Scientist: This site puts exposed hydrophobic side chains right beside charged and hydroxyl-bearing ones. How does a binder cover the greasy surface without leaving polar groups short of partners? The target is a bacterial polymerase nucleotidyl transferase domain-containing protein, and the binder is a 92-residue minibinder.

The target sequence is: MPLGLNVDGNRLRDLCRRYRVAKLELFGSRAKGTARADSDVDLLVTFETGQTPGLEFFGLAMDLEALFEHPVDLFTRSSVERSPNPIKRQSILASTEPLYDRAA

The starting binder, our initial baseline, is: MSKFERMKLFYLLYKKQDEESLREFYKAAREFVRELDLDDFDPEQLINFLEKFKEMGMTELVKAMAEKILSEADIYGFSEKVKERIREIANS

The two are predicted to dock like this:
Amino acid sequence: MPLGLNVDGNRLRDLCRRYRVAKLELFGSRAKGTARADSDVDLLVTFETGQTPGLEFFGLAMDLEALFEHPVDLFTRSSVERSPNPIKRQSILASTEPLYDRAA
Amino acid sequence: MSKFERMKLFYLLYKKQDEESLREFYKAAREFVRELDLDDFDPEQLINFLEKFKEMGMTELVKAMAEKILSEADIYGFSEKVKERIREIANS
């Protein structure tokens, strides 16, 4: 994992299963290889169909923050895809790195 | 404090569920709605937030949040089905 993150894959998988996550992707400076040691962890999440949580979305963000031991900014991939800001869409979606995929 | 950090504190207040935490939760929920940015969330998430607030009896907050969402919904490409559901929650 070239991102400087020390992540227990079993713990990540268990967390993603608990929240019904289908895919989790890294974006931002850590995905681009420009991160500093103290950079935030920017994540895109895709939930299983029909399983997008309400307030528990923030519970997932907090649990990911505890797992990565860095501040986490969490967005659904589809909310970024829907953004009216084309620079945001291009900059985020062009440079992602998979961290978890239920189908893999 | 970033808006994401405020949202995490908002969630912690929700999870505590005691009477004093509920009073603070209601204050934080008004702040969450005031600062709501549709660029941060899917319509499914917004509907789920509205449904939870409605379940908790926060009728005026639900109306305010729904009005805010509907005023910008077309900019974010929300479907007519989504908009109709939001209106239903606010008016039911």

Colleague: We can compare each design with the baseline, meaning the best so far. The interfaces are computer models, and the effects on binding are predicted from them, with nothing measured.

Scientist: What happens with valine in place of Phe4, in the binder's first helix?

Colleague: That is predicted to be neutral, so the baseline stands. Phenylalanine lies against the target's Ala61, Val72, Asp73 and Leu74, whereas valine only grazes Val72 and Asp73. The ring's packing apparently contributes little.

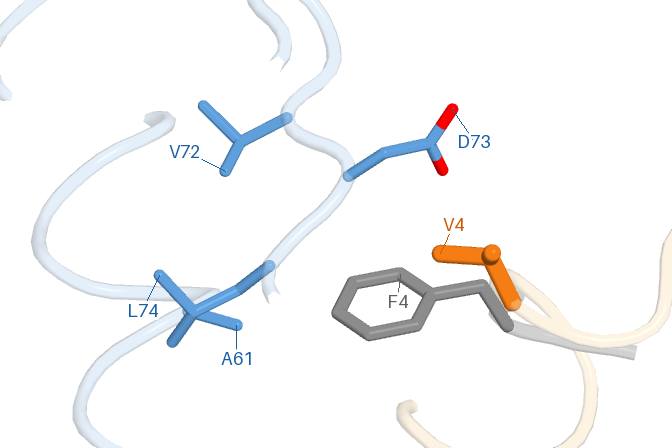
Valine (orange) in place of binder Phe4 (gray), with target Ala61, Val72, Asp73 and Leu74 in blue. Each close-up shows one of several predicted models, with close polar atoms joined by dashes; the discussion ignores those that don't recur across predictions.

Scientist: And phenylalanine in place of Tyr11, along the same helix?

Colleague: The prediction is again neutral. Both rings meet target Leu55, Glu56, Phe58 and Gly59. Removing the hydroxyl removes a hydrogen bond to Glu56, which therefore seems dispensable.

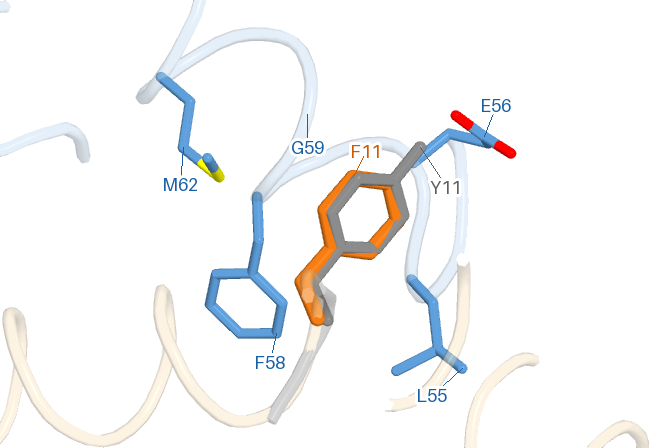
Phenylalanine in place of binder Tyr11, with target Leu55, Glu56, Phe58, Gly59 and Met62.

Scientist: What about histidine in place of Gln45, in the binder's third helix?

Colleague: It is predicted to be deleterious. Histidine keeps glutamine's contacts with target Thr52 and Phe57 and adds a hydrogen bond to the backbone of Pro53, so the local contacts don't explain the result. Elsewhere, the backbone of binder Asp39 loses its hydrogen bond to target Lys88, which might contribute.

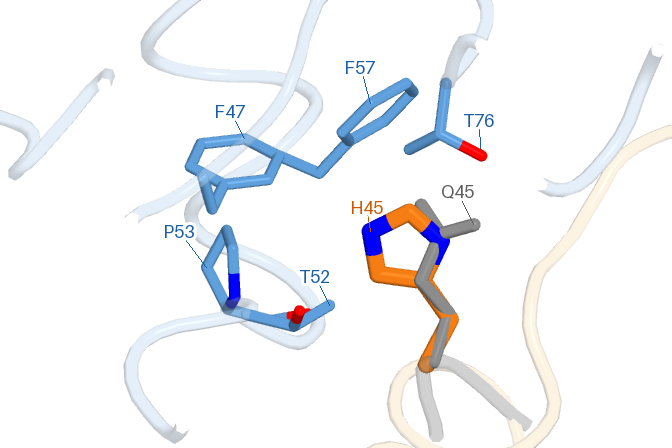
Histidine in place of binder Gln45, with target Thr52, Pro53 and Phe57.

Scientist: How does the binder fare with tryptophan in place of Asn48?

Colleague: That mutation is predicted to be strongly deleterious. From the third helix, asparagine hydrogen-bonds to the backbone of target Thr52 and rests against Gly54. Tryptophan reaches Gly54 and Leu55 but gives up that bond, and the backbone bond from binder Asp39 to target Lys88 also goes. A compact amide probably suits this target loop better than a bulky ring.

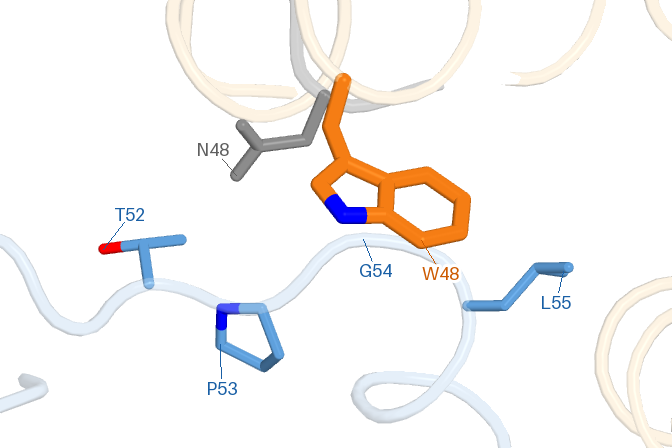
Tryptophan in place of binder Asn48, with target Thr52, Pro53, Gly54 and Leu55.

Scientist: Suppose the binder has glutamate in place of Gln45.

Colleague: The predicted effect is neutral. Glutamate has nearly glutamine's shape and still meets target Thr52 and Phe57. Taken with histidine, this suggests that shape matters more here than the absence of a charge.

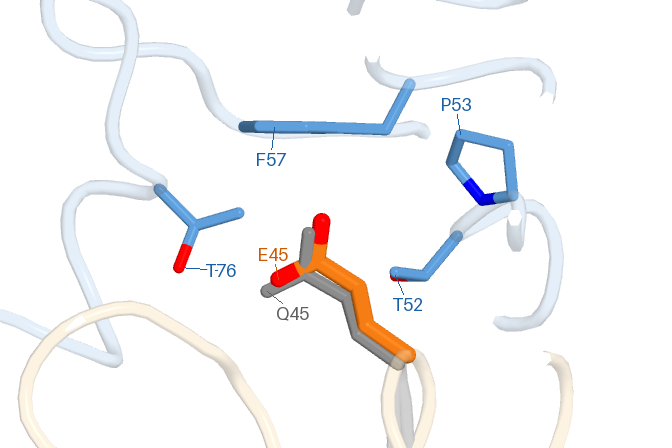
Glutamate in place of binder Gln45, with target Thr52, Pro53, Phe57 and Thr76.

Scientist: What does glutamine in place of Phe41 do, in the binder loop before that helix?

Colleague: It is predicted to be strongly deleterious. Phenylalanine sits against target Phe58, while glutamine leaves that ring and merely brushes Ser79. The neighbouring binder residues Asp39 and Asp42 lose hydrogen bonds too, although binder Asp40 gains a salt bridge to target Lys88. The ring may both cover hydrophobic surface and position the loop.

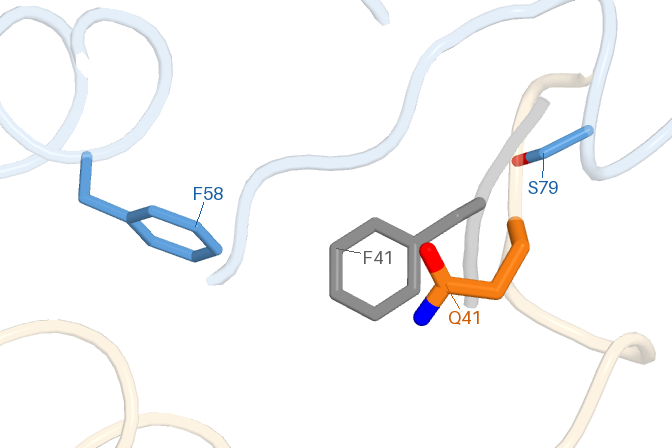
Glutamine in place of binder Phe41, with target Phe58 and Ser79.

Scientist: And histidine in place of Asp42, in the same loop?

Colleague: Here too the prediction is strongly deleterious. Aspartate hydrogen-bonds to target Thr76, Ser78 and the backbone of Ser79, and forms a salt bridge with Arg82. Histidine hardly engages any of them. A small carboxylate seems well matched to this cluster of hydrogen-bond donors.

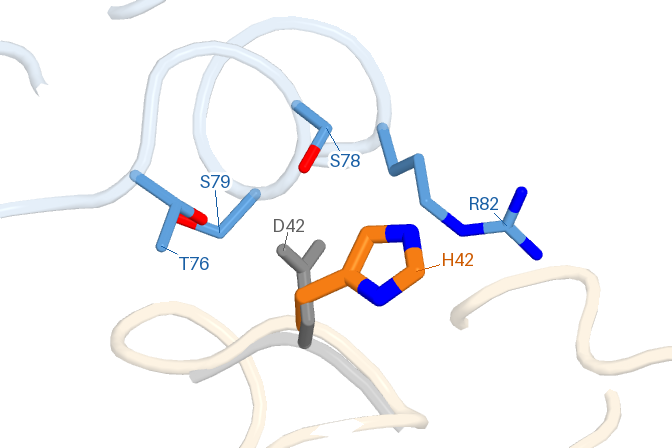
Histidine in place of binder Asp42, with target Thr76, Ser78, Ser79 and Arg82.

Scientist: What about leucine in place of the binder's Phe41?

Colleague: That design is predicted to be deleterious, though less so than the glutamine one. Leucine also loses target Phe58 and only skims Ser79. Hydrophobic character may soften the loss, but reaching Phe58 appears to need the larger ring.

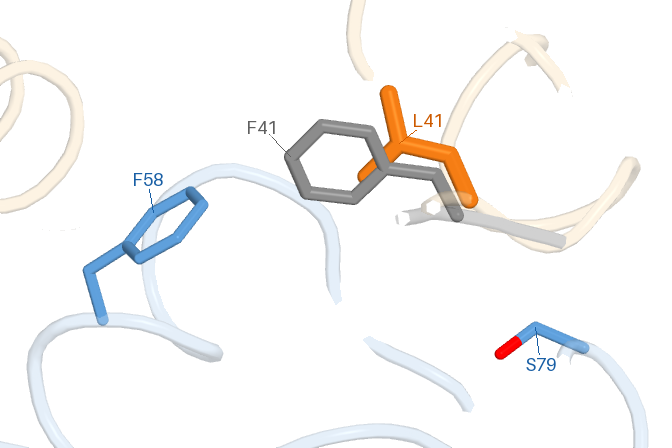
Leucine in place of binder Phe41, with target Phe58 and Ser79.

Scientist: And threonine in place of Phe49, in the binder's third helix?

Colleague: It comes out neutral in the predictions. The ring spans target Gly54, Leu55 and Phe58, and threonine keeps only Leu55. Binder Glu44 gains a hydrogen bond to the backbone of target Thr52, which may offset the reduced coverage.

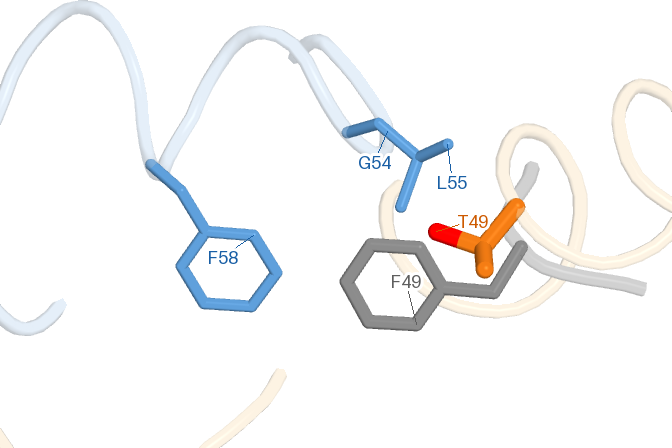
Threonine in place of binder Phe49, with target Gly54, Leu55 and Phe58.

Scientist: Back in the binder's loop, what follows from leucine in place of Asp39?

Colleague: A deleterious effect is predicted. Aspartate hydrogen-bonds to target Ser83 and pairs with the positive charge of Lys88. Leucine touches Ser83, and its backbone bonds to Ser79, but its side chain can replace neither polar interaction.

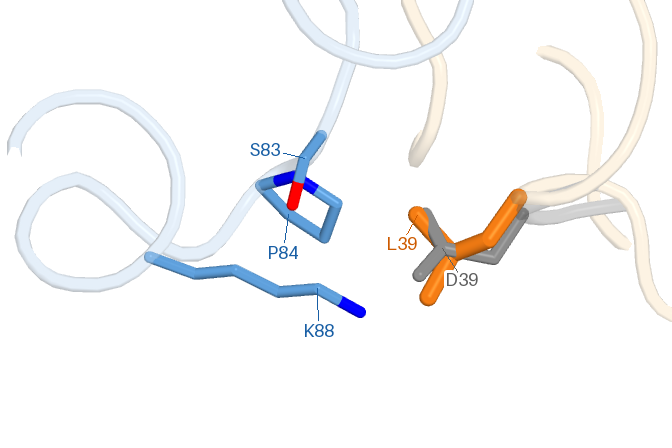
Leucine in place of binder Asp39, with target Ser83, Pro84 and Lys88.

Scientist: And tryptophan in place of that same Asp39?

Colleague: It is also predicted to be deleterious. The indole spreads over target Phe75, Val80, Lys88 and Ile92, with a backbone bond to Ser79. As with leucine, the salt bridge and the Ser83 hydrogen bond are gone, and extra packing apparently cannot make up for them.

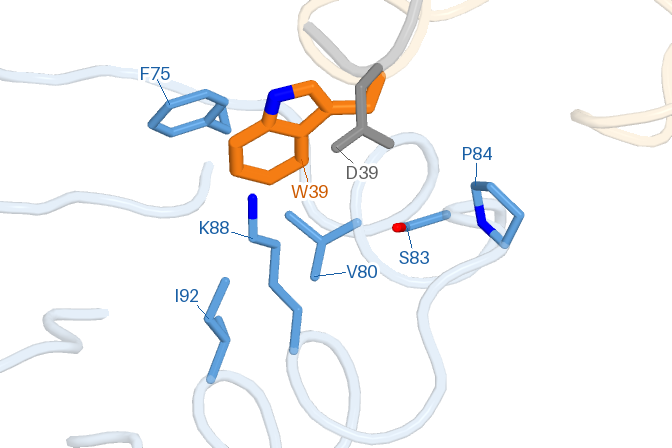
Tryptophan in place of binder Asp39, with target Phe75, Val80, Ser83, Lys88 and Ile92.

Scientist: What about tyrosine in place of Phe78, in the loop after the binder's fourth helix?

Colleague: That is predicted to be beneficial, and the design becomes the baseline. Either ring lies against target Arg82, and the hydroxyl makes no new hydrogen bond to the target, so the contacts leave the gain unexplained.

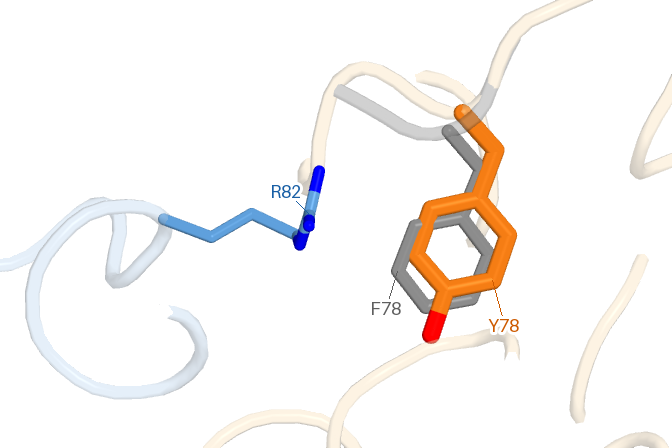
Tyrosine in place of binder Phe78, with target Arg82.

Scientist: On that baseline, what does arginine in place of Phe4 do?

Colleague: The mutation is predicted to be beneficial and is carried forward with Tyr78. Arginine trades the ring's packing for salt bridges to the target's Asp40 and Asp73, a hydrogen bond to the backbone of Val72 and contact with Pro71. Since valine and phenylalanine fare alike, this acidic spot seems to reward complementary charge more than hydrophobic bulk.

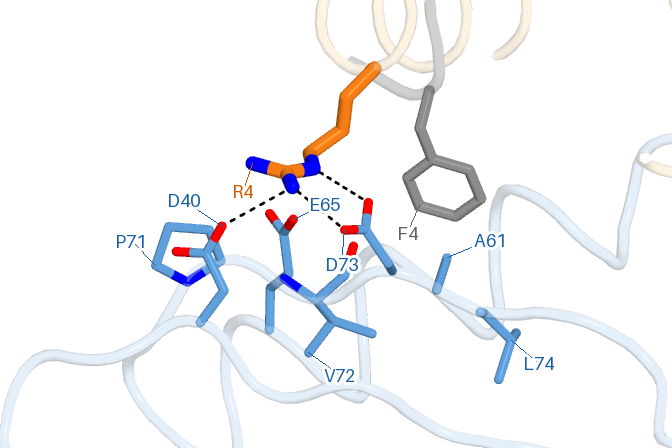
Arginine in place of binder Phe4, with target Asp40, Pro71, Val72 and Asp73.

Scientist: How does the binder fare with tyrosine in place of Asp42?

Colleague: The prediction is deleterious, so aspartate stays. Tyrosine lies along target Thr76, Ser78 and Ser79 and hydrogen-bonds to Thr52, but forfeits aspartate's hydrogen bonds and its salt bridge with Arg82. Staying in contact may be why its penalty is milder than histidine's.

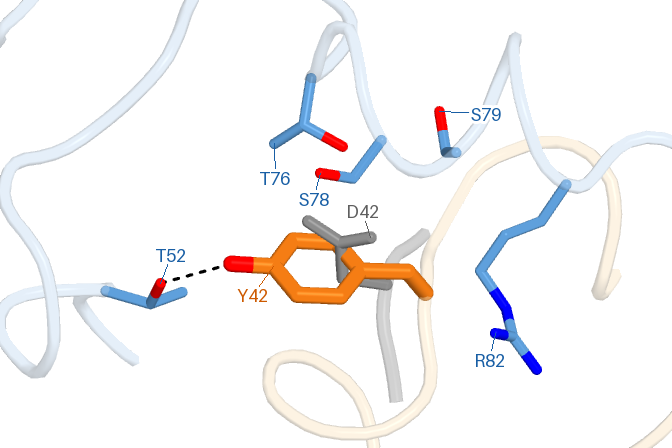
Tyrosine in place of binder Asp42, with target Thr52, Thr76, Ser78, Ser79 and Arg82.

Scientist: And tyrosine in place of Met7, in the binder's first helix?

Colleague: It is predicted to be beneficial and joins Arg4 and Tyr78 in the baseline. Both side chains meet target Phe58, but a rigid aromatic ring may fit it better than flexible methionine. Contacts also shift elsewhere: the backbone of binder Gly77 gains a hydrogen bond to target Arg82, while binder Asp42 loses its bond to target Ser78. The cause may therefore not be purely local.

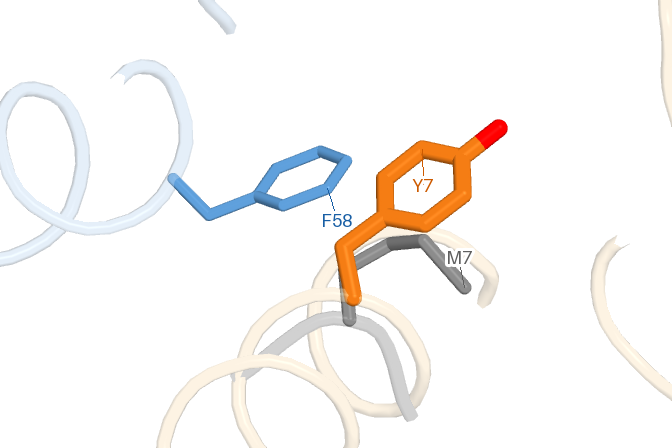
Tyrosine in place of binder Met7, with target Phe58.

Scientist: What about tyrosine in place of Phe25, in the binder's second helix?

Colleague: That is predicted to be deleterious. In this baseline phenylalanine rests against target Leu55, which tyrosine scarcely reaches. A hydroxyl may be unwelcome in such nonpolar surroundings, though gains and losses elsewhere blur the picture.

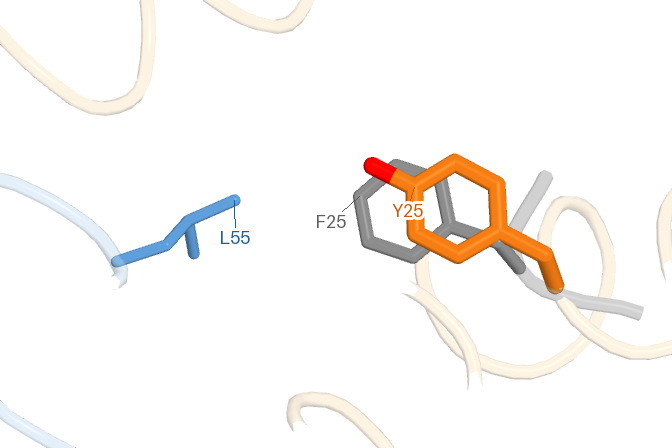
Tyrosine in place of binder Phe25, with target Leu55.

Scientist: And methionine in place of the binder's Phe49?

Colleague: A neutral effect is predicted, and the baseline is unchanged. Methionine covers target Gly54, Leu55 and Phe58 as the ring does. Together with threonine, it suggests a tolerant position.

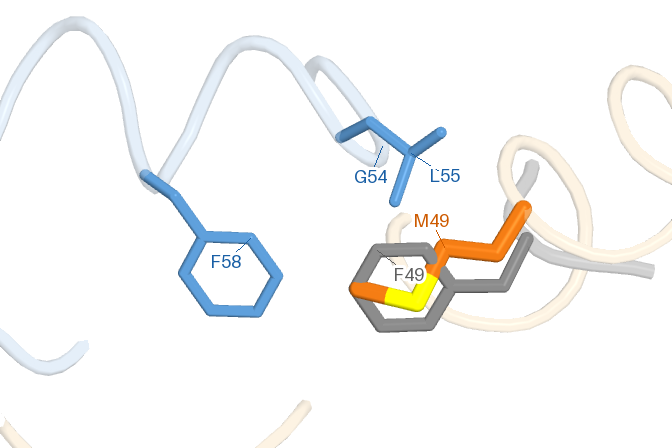
Methionine in place of binder Phe49, with target Gly54, Leu55 and Phe58.

Scientist: Which design is best overall?

Colleague: The one combining Arg4, Tyr7 and Tyr78. Together these mutations are predicted to be strongly beneficial relative to the start, and the interface is modelled with confidence.

Its sequence is: MSKRERYKLFYLLYKKQDEESLREFYKAAREFVRELDLDDFDPEQLINFLEKFKEMGMTELVKAMAEKILSEADIYGYSEKVKERIREIANS

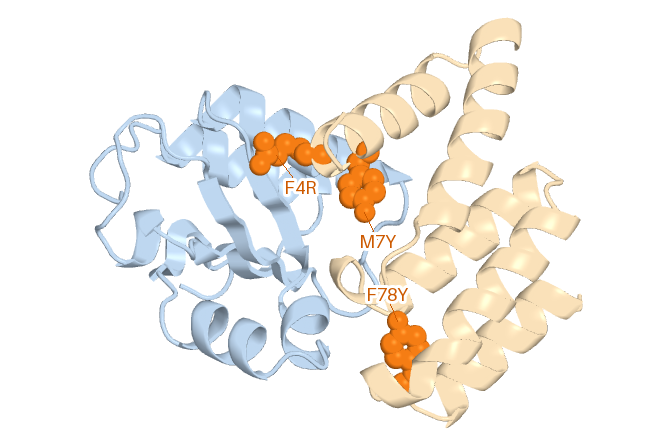
The whole final complex, with the target pale blue, the binder pale orange and the mutated side chains Arg4, Tyr7 and Tyr78 as orange spheres.

Scientist: So what does this target want from a binder?

Colleague: The predictions favor aromatic cover over target Leu55 and Phe58, supplied by binder residues including Tyr7, Phe10, Tyr11, Phe25 and Phe41. Around that patch they favor matched polar partners: binder Arg4 for target Asp40 and Asp73, binder Asp39 for target Ser83 and Lys88, binder Asp42 for the donors around target Thr76, and binder Asn48 for the backbone of target Thr52. Tyrosine is preferred at binder position 78, for unclear reasons.

The binder has some latitude, since phenylalanine at 11, glutamate at 45 and threonine or methionine at 49 are each predicted to be neutral. The predictions argue against removing the ring at 41, adding a hydroxyl at 25, placing histidine at 45, or exchanging the compact polar side chains at 39, 42 and 48 for bulkier ones, even when those touch more of the target.